# Designing a minibinder against a bacterial TIGR00725 family protein

The surface that the binder covered on this bacterial TIGR00725 family protein combined largely nonpolar helical faces with loops bearing arginines, prolines and glycines. The binder was a 73-residue miniprotein that met it mainly through β-strands.

Target sequence: MLTLDRSAARLLDARGREFDPRRRSWHPADQGTGGESVSPAEAVRWLQHGVETRWRIPVGLIGPREPEAQQLPVAEAVGAGLARLGFTVLCGGRQGVMEAACRGIAAAGGISVGLLPDAEWDAANAYVSIPIATGIGVARNAIIARACWALVAVGGGYGTISEAAFGLQFGRPVFGLAGAPRIPGVVQLEDWPELEERLCRTFLQLEEPGA

Starting binder sequence: SSDRKLVYSAEADGISMKIYEEGDNIVIEFDENGEKSLTLRFDLALNEMFVHEKDGDEEKDYVADDDDDKTEI

Structure prediction before any mutation:
């Protein structure tokens, strides 16, 4: 159980610990007597909309340039959801799942970074907030994986497989939706609400129930 | 050196994944119960990703880009 004391700006667990958003860790603290019970997502939204508490490392959004049709609304919902939580989203910046996610992010007023394999930024889809041309081709996939504190895959083929594999190698949590590749360590989920809960629990470093 | 070094390994649900460093290459290998395999080879000198798929007796090779475009070879 999480308790949020808005007036004291403290997030507490049931074991007398307080969350330190700069380190993303729990430490012993005086037991609080005020505050409200909050869900992990409510706690994260509060943290991420505070100027001094916001975690700036992005969530990676990965998926194919040529998606199956049903993957596009999932990507858009995930992008919008991540933006509403207050996360910056990093993706490959091209078409397909990447574009759908960027469209959802833009609609929710969030920030997307498009890390392009191309030498020039004009390859970026129309919804990317910050296009970054790298010119390094396939090596860009490993950079996406390393740069993010977590990865979310919506569908995917060989490029997405590589990004998920690198993410796992680098110790990043990797979540999958809508036909994401079956890779040891990727947590397969059904929809945005389930992803939101799992992502926020992971962000807050909470143990997963029944894991 | 062309000697390859295992840098990561994981296994679940009958699927194994191993990641190797091999000279200028990074190699990601998947094996599903000995029946299917997939190898992604990042050749950083050529800036290419080579893909080898095996499903029973069928084998295919591709050159894939960073975003899933592919050309069978």
């Amino acid at each position: 159980m999480l308790t949020l004391d808005r007036s004291a700006a403290r997030l507490l667990d049931a074991r007398g610990r307080e969350f330190d958003p700069r380190r993303r860790s729990w430490h012993p603290a005086d037991q609080g007597t005020g505050g409200e019970s909050v869900s992990p997502a409510e706690a994260v939204r509060w943290l991420q909309h505070g100027v001094e508490t916001r975690w700036r490392i992005p969530v990676g959004l990965i998926g194919p340039r040529e998606p199956e049709a049903q993957q596009l609304p999932v990507a858009e919902a995930v992008g919008a959801g991540l933006a509403r939580l207050g996360f910056t989203v990093l993706c490959g910046g091209r078409q397909g799942v990447m574009e759908a996610a960027c469209r959802g992010i833009a609609a929710a007023g969030g920030i997307s970074v498009g890390l392009l394999p191309d030498a020039e930024w004009d390859a970026a889809n129309a919804y990317v907030s910050i296009p970054i041309a790298t010119g390094i081709g396939v090596a860009r996939n490993a950079i996406i994986a390393r740069a993010c504190w977590a990865l979310v895959a919506v569908g995917g083929g060989y490029g997405t497989i590589s990004e998920a594999a690198f993410g796992l190698q680098f110790g990043r949590p990797v979540f999958g939706l809508a036909g994401a590749p079956r890779i040891p360590g990727v947590v397969q989920l059904e929809d945005w609400p389930e992803l939101e809960e799992r992502l926020c629990r992971t962000f807050l470093q909470l143990e997963e129930p029944g894991a | 050196s062309s000697d390859r070094k295992l840098v990561y390994s994981a296994e679940a649900d009958g699927i194994s994944m191993k990641i190797y460093e091999e000279g200028d290459n990074i190699v990601i290998e998947f094996d599903e119960n000995g029946e299917k395999s997939l190898t992604l080879r990042f050749d950083l000198a050529l800036n290419e990703m080579f893909v080898h798929e095996k499903d029973g007796d069928e084998e295919k090779d591709y050159v894939a880009d960073d975003d899933d475009d592919k050309t069978e070879i």

Every structure, and every gain, loss or lack of change described here, was computed rather than measured. In each round, a script made several replacements together in the incumbent, the best design so far, so an outcome belonged to the whole set. Replacements always refer to binder residues.

## Round 1: Y8F, M49W and V51I

Together, Y8F, M49W and V51I were predicted to weaken binding. On strand 5, W49 traded methionine's contact with target Y158 for V138, S162 and F166, while binder F42 lost the last two. The bulky indole may have displaced its neighbor. Binder F8 on strand 1 still met target L168 and Q169, and I51 still met Y158. The starting design remained the incumbent.

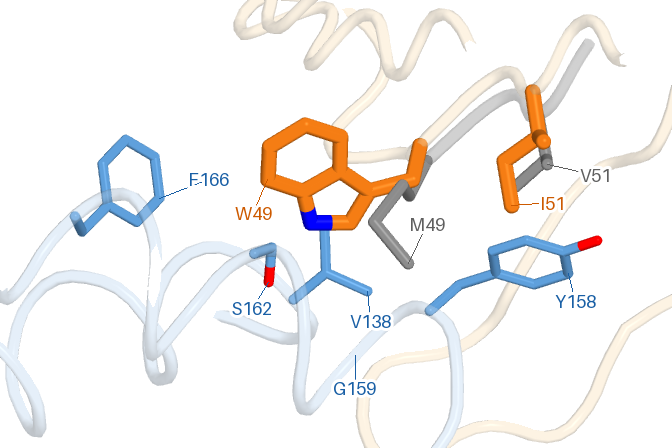
M49W and V51I near target V138, Y158, S162 and F166, with old side chains gray, new ones orange and target residues blue. Throughout, dashed lines are the polar contacts of just the one model drawn; the text goes by what most predictions agree on, which may be fewer bonds.

## Round 2: L44F, N47D and M49F

The set L44F, N47D and M49F was predicted to improve binding. In a binder loop, L44 had only grazed target A139, whereas F44 rested against both V138 and A139. On strand 5, F49 kept target Y158 and added V138 and G159, and D47 preserved asparagine's hydrogen bond to the V138 backbone. Phenylalanine plausibly filled this nonpolar patch without the crowding suspected for tryptophan. All three were carried forward.

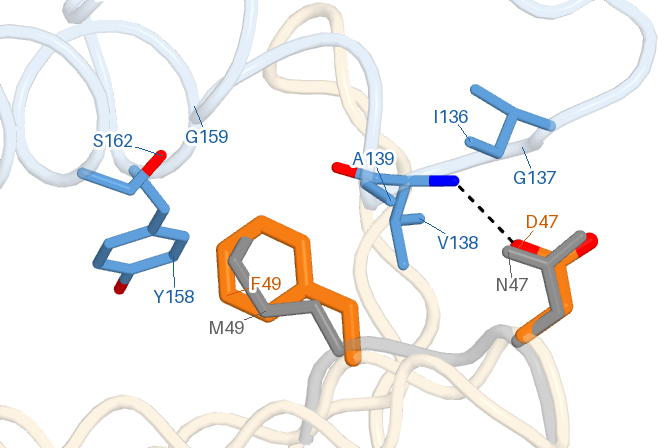
M49F and N47D beside target V138, A139, Y158 and G159.

## Round 3: Y8T, D68Q and D69W

With Y8T, D68Q and D69W, the design was much less likely to bind, by the model. No reliable pose emerged, leaving only the old contacts to reason from. On strand 7, D68 had hydrogen-bonded to the target backbone from G157 to T160, and D69 had paired with target R65. Removing both carboxylates, while shrinking Y8, probably cost too much anchoring. The set was discarded.

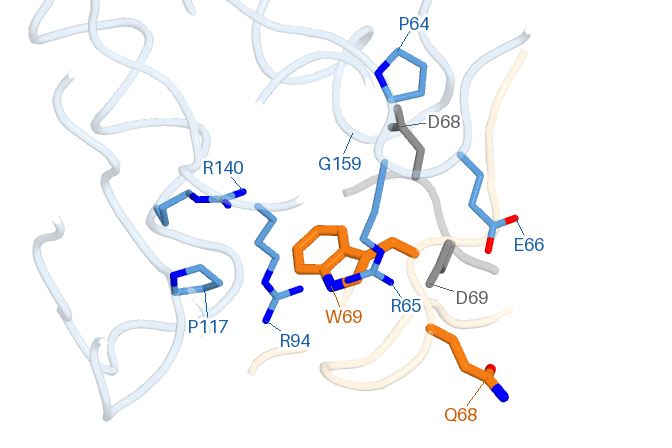
D68Q and D69W near target P64, R65 and G159, with the variant laid onto the earlier design's pose.

## Round 4: A12I, I28V and D67G

A12I, I28V and D67G were predicted to impair binding severely. Binder loop residue D67 had formed salt bridges with target R94 and R140, but glycine made no lasting contact. On strand 3, V28 retained target A165 and lost S162 and F166. I12 on strand 1 still met target P184, although binder E32 lost its salt bridge to R182. Both charge pairing and packing apparently suffered, and the incumbent stayed.

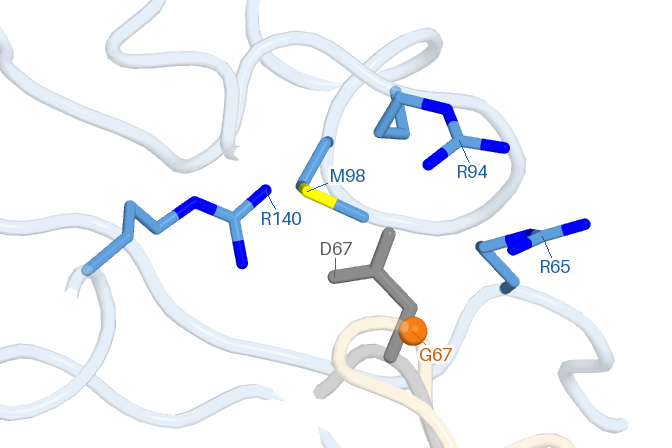
D67G among target R65, R94, M98 and R140.

## Round 5: A10K, V51A and D66W

A10K, V51A and D66W were predicted to strengthen binding. Binder loop residue D66 had paired with target R94 and R140. Tryptophan gave up those salt bridges but lay against P117, G137, V138 and R140, adding a backbone hydrogen bond to R140. Broad packing may have outweighed the lost charge, especially with D67 still next door.

On strand 1, K10 reached target P184 and G185, where alanine had hardly made contact. The smaller A51 kept target Y158, which binder A64 now also touched. This design became the incumbent.

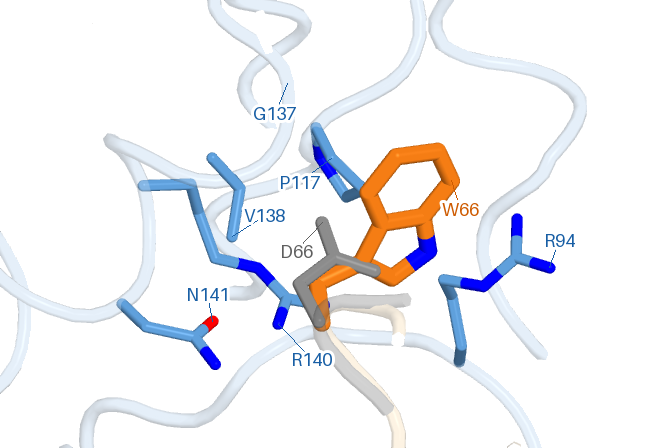
D66W beside target R94, P117, G137, V138 and R140.

## Round 6: M17V, F42L and D68G

The combination of M17V, F42L and D68G was predicted to be harmful. G68 lost aspartate's hydrogen bonds to target G157, G159 and T160. On strand 2, methionine had spanned target A165, L168, I183 and P184, while the shorter V17 reached only I183. L42 on strand 4 kept phenylalanine's partners, target V138, S162 and F166, so the other replacements were likelier causes. None was retained.

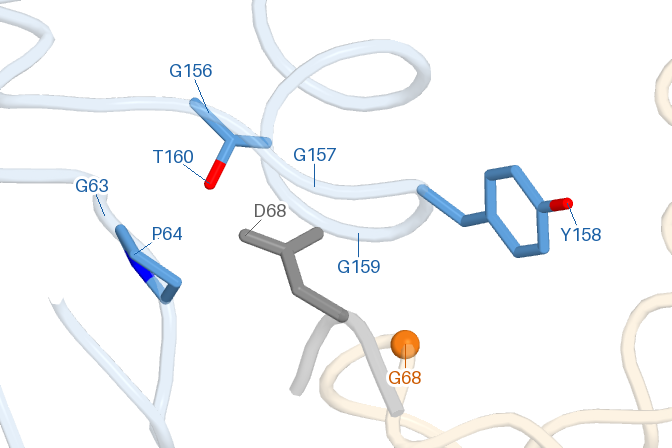
D68G next to the target stretch from G156 to T160.

## Round 7: S16T, I26S and F42L

S16T, I26S and F42L made the design more likely to bind, by the model. L42 again kept its partners, and S26 on strand 3 touched target F166 as isoleucine had. On strand 2, serine had brushed target P184, and T16 had no persistent contact. Binder V7 gained target Q169, while D67 lost its packing against R65. These small shifts did not explain the gain. All three replacements entered the incumbent.

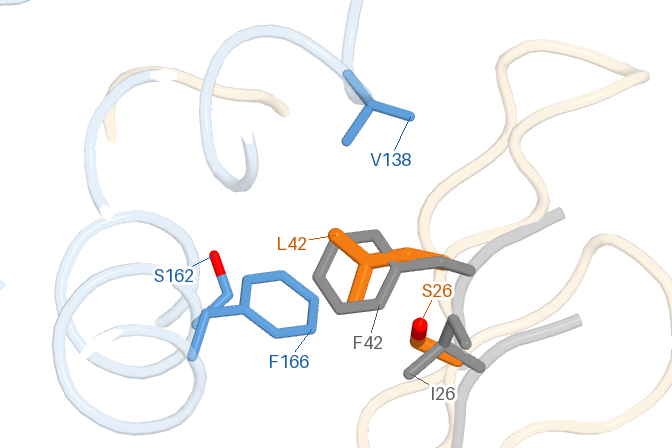
F42L and I26S facing target V138, S162 and F166.

## Round 8: I19E, L42E and D67E

I19E, L42E and D67E were predicted to weaken binding greatly, and the model could not place the binder with confidence. I19 on strand 2 had covered target A165 and Q169, and L42 had covered V138, S162 and F166. Burying carboxylates on this mostly nonpolar face would probably be costly, and lengthening D67 may have added strain. The incumbent was unchanged.

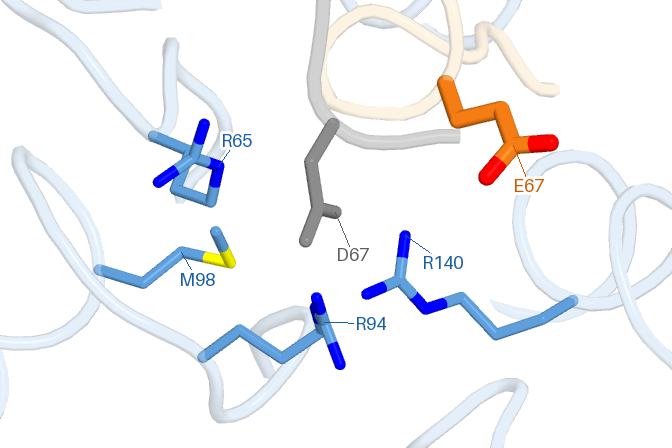
D67E near target R65, R94 and R140, with the variant laid onto the earlier design's pose.

## Round 9: I28T, F44Y and E48R

Binding was predicted to be impaired by I28T, F44Y and E48R. T28 scarcely reached target A165 and lost S162 and F166, suggesting, as valine had, that this position needed isoleucine's reach. Y44 held target A139 but lost V138 and F166, perhaps because its hydroxyl fitted poorly. Position 48 on strand 5 only skimmed target V138 with either charge. The set was dropped.

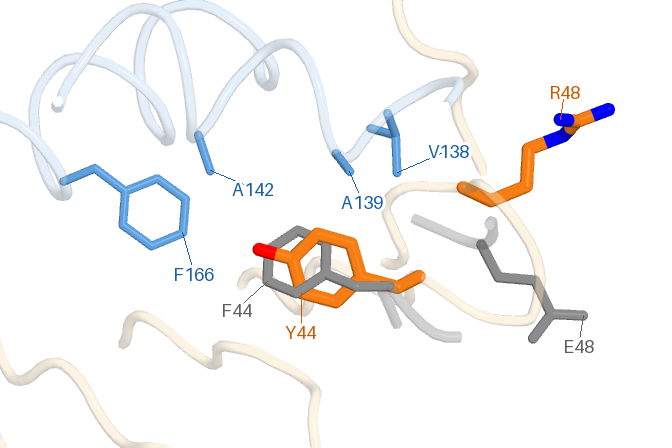
F44Y and E48R near target V138, A139 and F166.

## Round 10: Y8M, D47Q and W66F

Y8M, D47Q and W66F left the design less likely to bind, by the model. The longer Q47 hydrogen-bonded to the backbone of target G135 instead of V138 and touched I136. F66 kept target P117 and G137 and picked up V138, but lost both packing and a backbone hydrogen bond with R140, possibly because its ring was smaller. M8 preserved tyrosine's contacts. The incumbent stood.

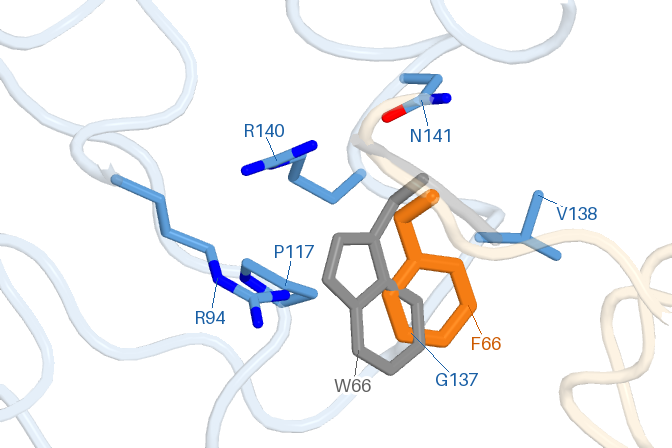
W66F beside target P117, G137, V138 and R140.

## Round 11: L42M, A51W and D68R

The replacements L42M, A51W and D68R were predicted to be very harmful. R68 lost the whole network around target G156 to T160 and merely brushed R65. A long cation was presumably a poor substitute for a compact hydrogen-bond acceptor. W51 still met target Y158, but binder L40 lost Y158 and I161, hinting at crowding. M42 kept leucine's partners. Nothing was carried forward.

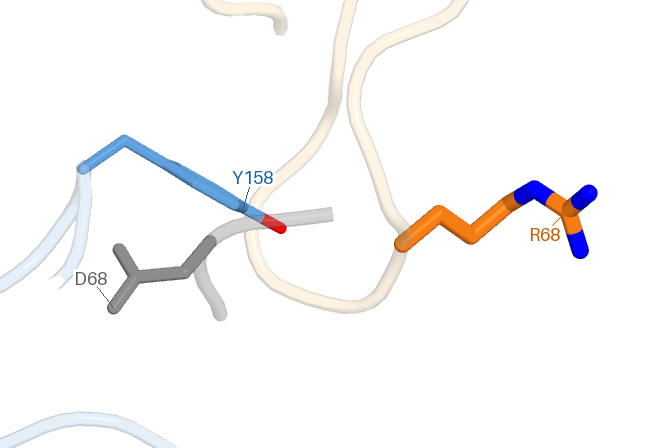
D68R with target Y158, showing the old binder laid onto the new pose.

## Round 12: I19N, D67E and D69E

I19N, D67E and D69E were predicted to weaken binding sharply. N19 exchanged nonpolar packing for hydrogen bonds to target Q169 and the A165 backbone. E67 kept the salt bridges to target R94 and R140 and added R65, while E69 still paired with R65 near the like-charged target E66. Binder W66 lost its backbone hydrogen bond to R140.

The contacts did not readily explain so large a loss, though the new polar bonds may not have repaid the cost of shedding water. The incumbent was kept.

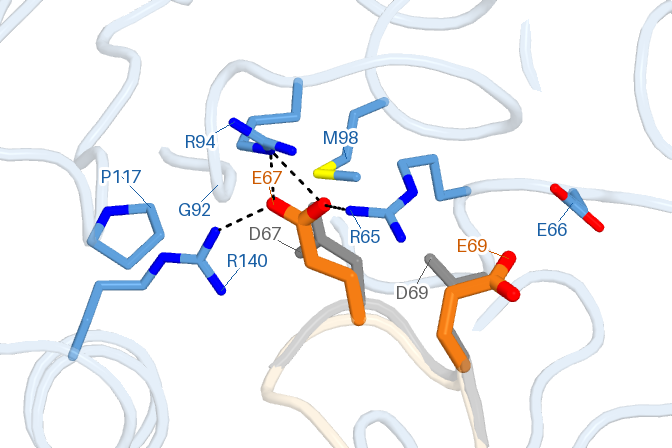
D67E and D69E among target R65, E66, R94 and R140.

## Round 13: D47V, A51Y and W66E

After D47V, A51Y and W66E, the design was far less likely to bind, by the model, and had no dependable pose. Valine's side chain could not reproduce the hydrogen bond to target V138, glutamate lacked tryptophan's broad face, and tyrosine may have crowded target Y158. These remained inferences from the old contacts, and the set was rejected.

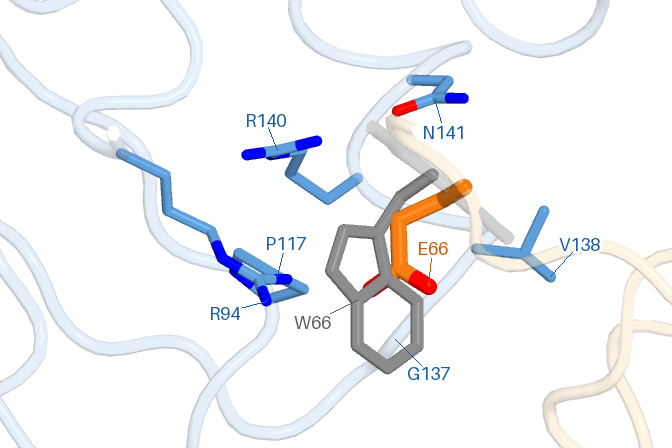
W66E near target R94, P117, G137 and R140.

## Round 14: A12S, F30L and E53I

A12S, F30L and E53I were predicted to impair binding. On strand 3, F30 had spanned target I161, I183 and P184, but leucine met only I183. On strand 5, I53 lost glutamate's hydrogen bond to target Y158 and most of its contact there, and binder Y62 also let go of that ring. S12 stayed against target P184. Thinner coverage of both patches was a plausible cause, and the incumbent remained.

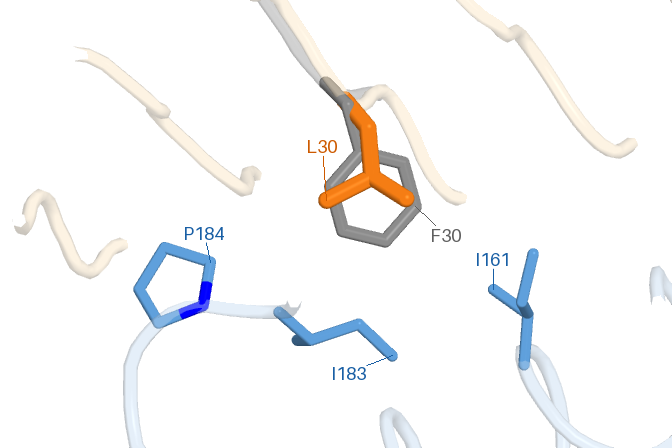
F30L facing target I161, I183 and P184.

## Round 15: A12F, I15L and E53F

A12F, I15L and E53F were predicted to be strongly harmful, with no trustworthy placement of the binder. A12 and strand 2 residue I15 had both rested on target P184, with I15 also touching R182. A large ring and altered branching may have disturbed that fit, while F53 could not supply the hydrogen bond to target Y158. These replacements were set aside.

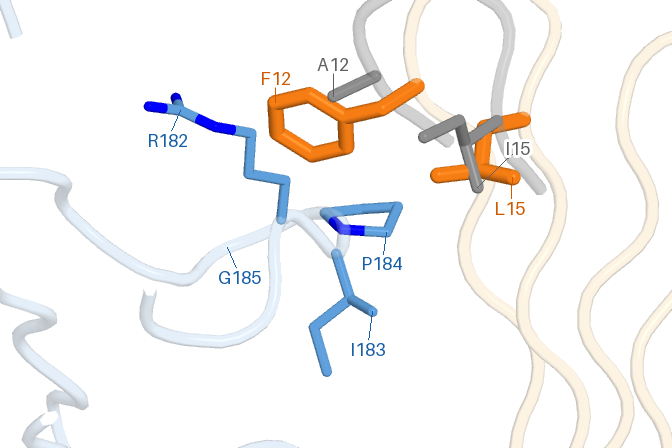
I15L and A12F beside the target loop from R182 to G185.

## Round 16: L42N, A64Y and D69Q

L42N, A64Y and D69Q were predicted to weaken binding substantially. N42 hydrogen-bonded to target S162 and still touched V138 and F166, but binder I28 and F44 both lost F166, suggesting that the amide unsettled the nonpolar cluster. Neutral Q69 lost the salt bridge to target R65. On strand 6, Y64 met target Y158 as alanine had. The incumbent held.

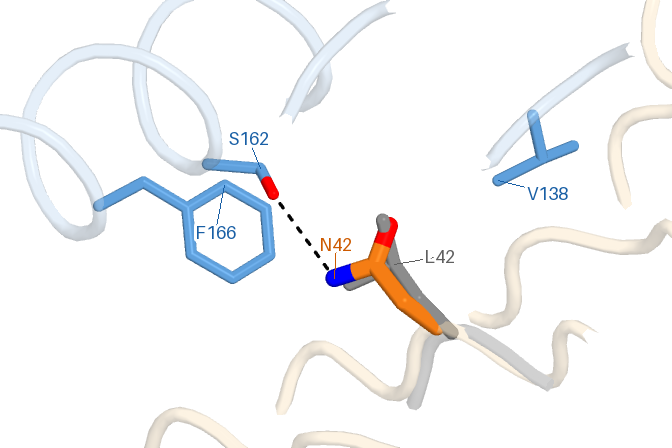
L42N among target V138, S162 and F166.

## The final design

The round 7 design was the best overall, with a confidently modelled interface and much better predicted binding than the start. It carried A10K, S16T, I26S, F42L, L44F, N47D, M49F, V51A and D66W.

Final binder sequence: SSDRKLVYSKEADGITMKIYEEGDNSVIEFDENGEKSLTLRLDFALDEFFAHEKDGDEEKDYVADWDDDKTEI

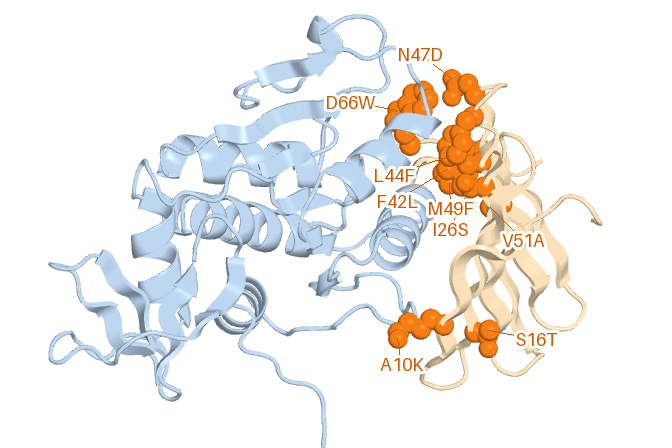
The whole final complex, with the target pale blue, the binder pale orange and side chains that differ from the start as orange spheres.

## What this target wants from a binder

The predictions favored a continuous nonpolar face, although no replacement was tested alone. Binder M17, I19, I28 and F30 covered target I161, A165, F166 and the I183–P184 loop, while L42, F44 and F49 surrounded target V138. Around target Y158, the preferred design had a small residue at binder position 51 and a hydrogen-bonding glutamate at 53.

Among the target's loops, the predictions favored tryptophan at binder position 66 and short carboxylates elsewhere: D67 for target R94 and R140, D68 for the backbone around G157 to T160, and D69 for R65. A short polar residue at binder position 47 suited the V138 backbone.

The computed outcomes argued against polar side chains at binder positions 19 and 42, smaller ones at 17, 28 and 30, large rings at 12 and 51, and replacing D67, D68 or D69, even where the charge was preserved.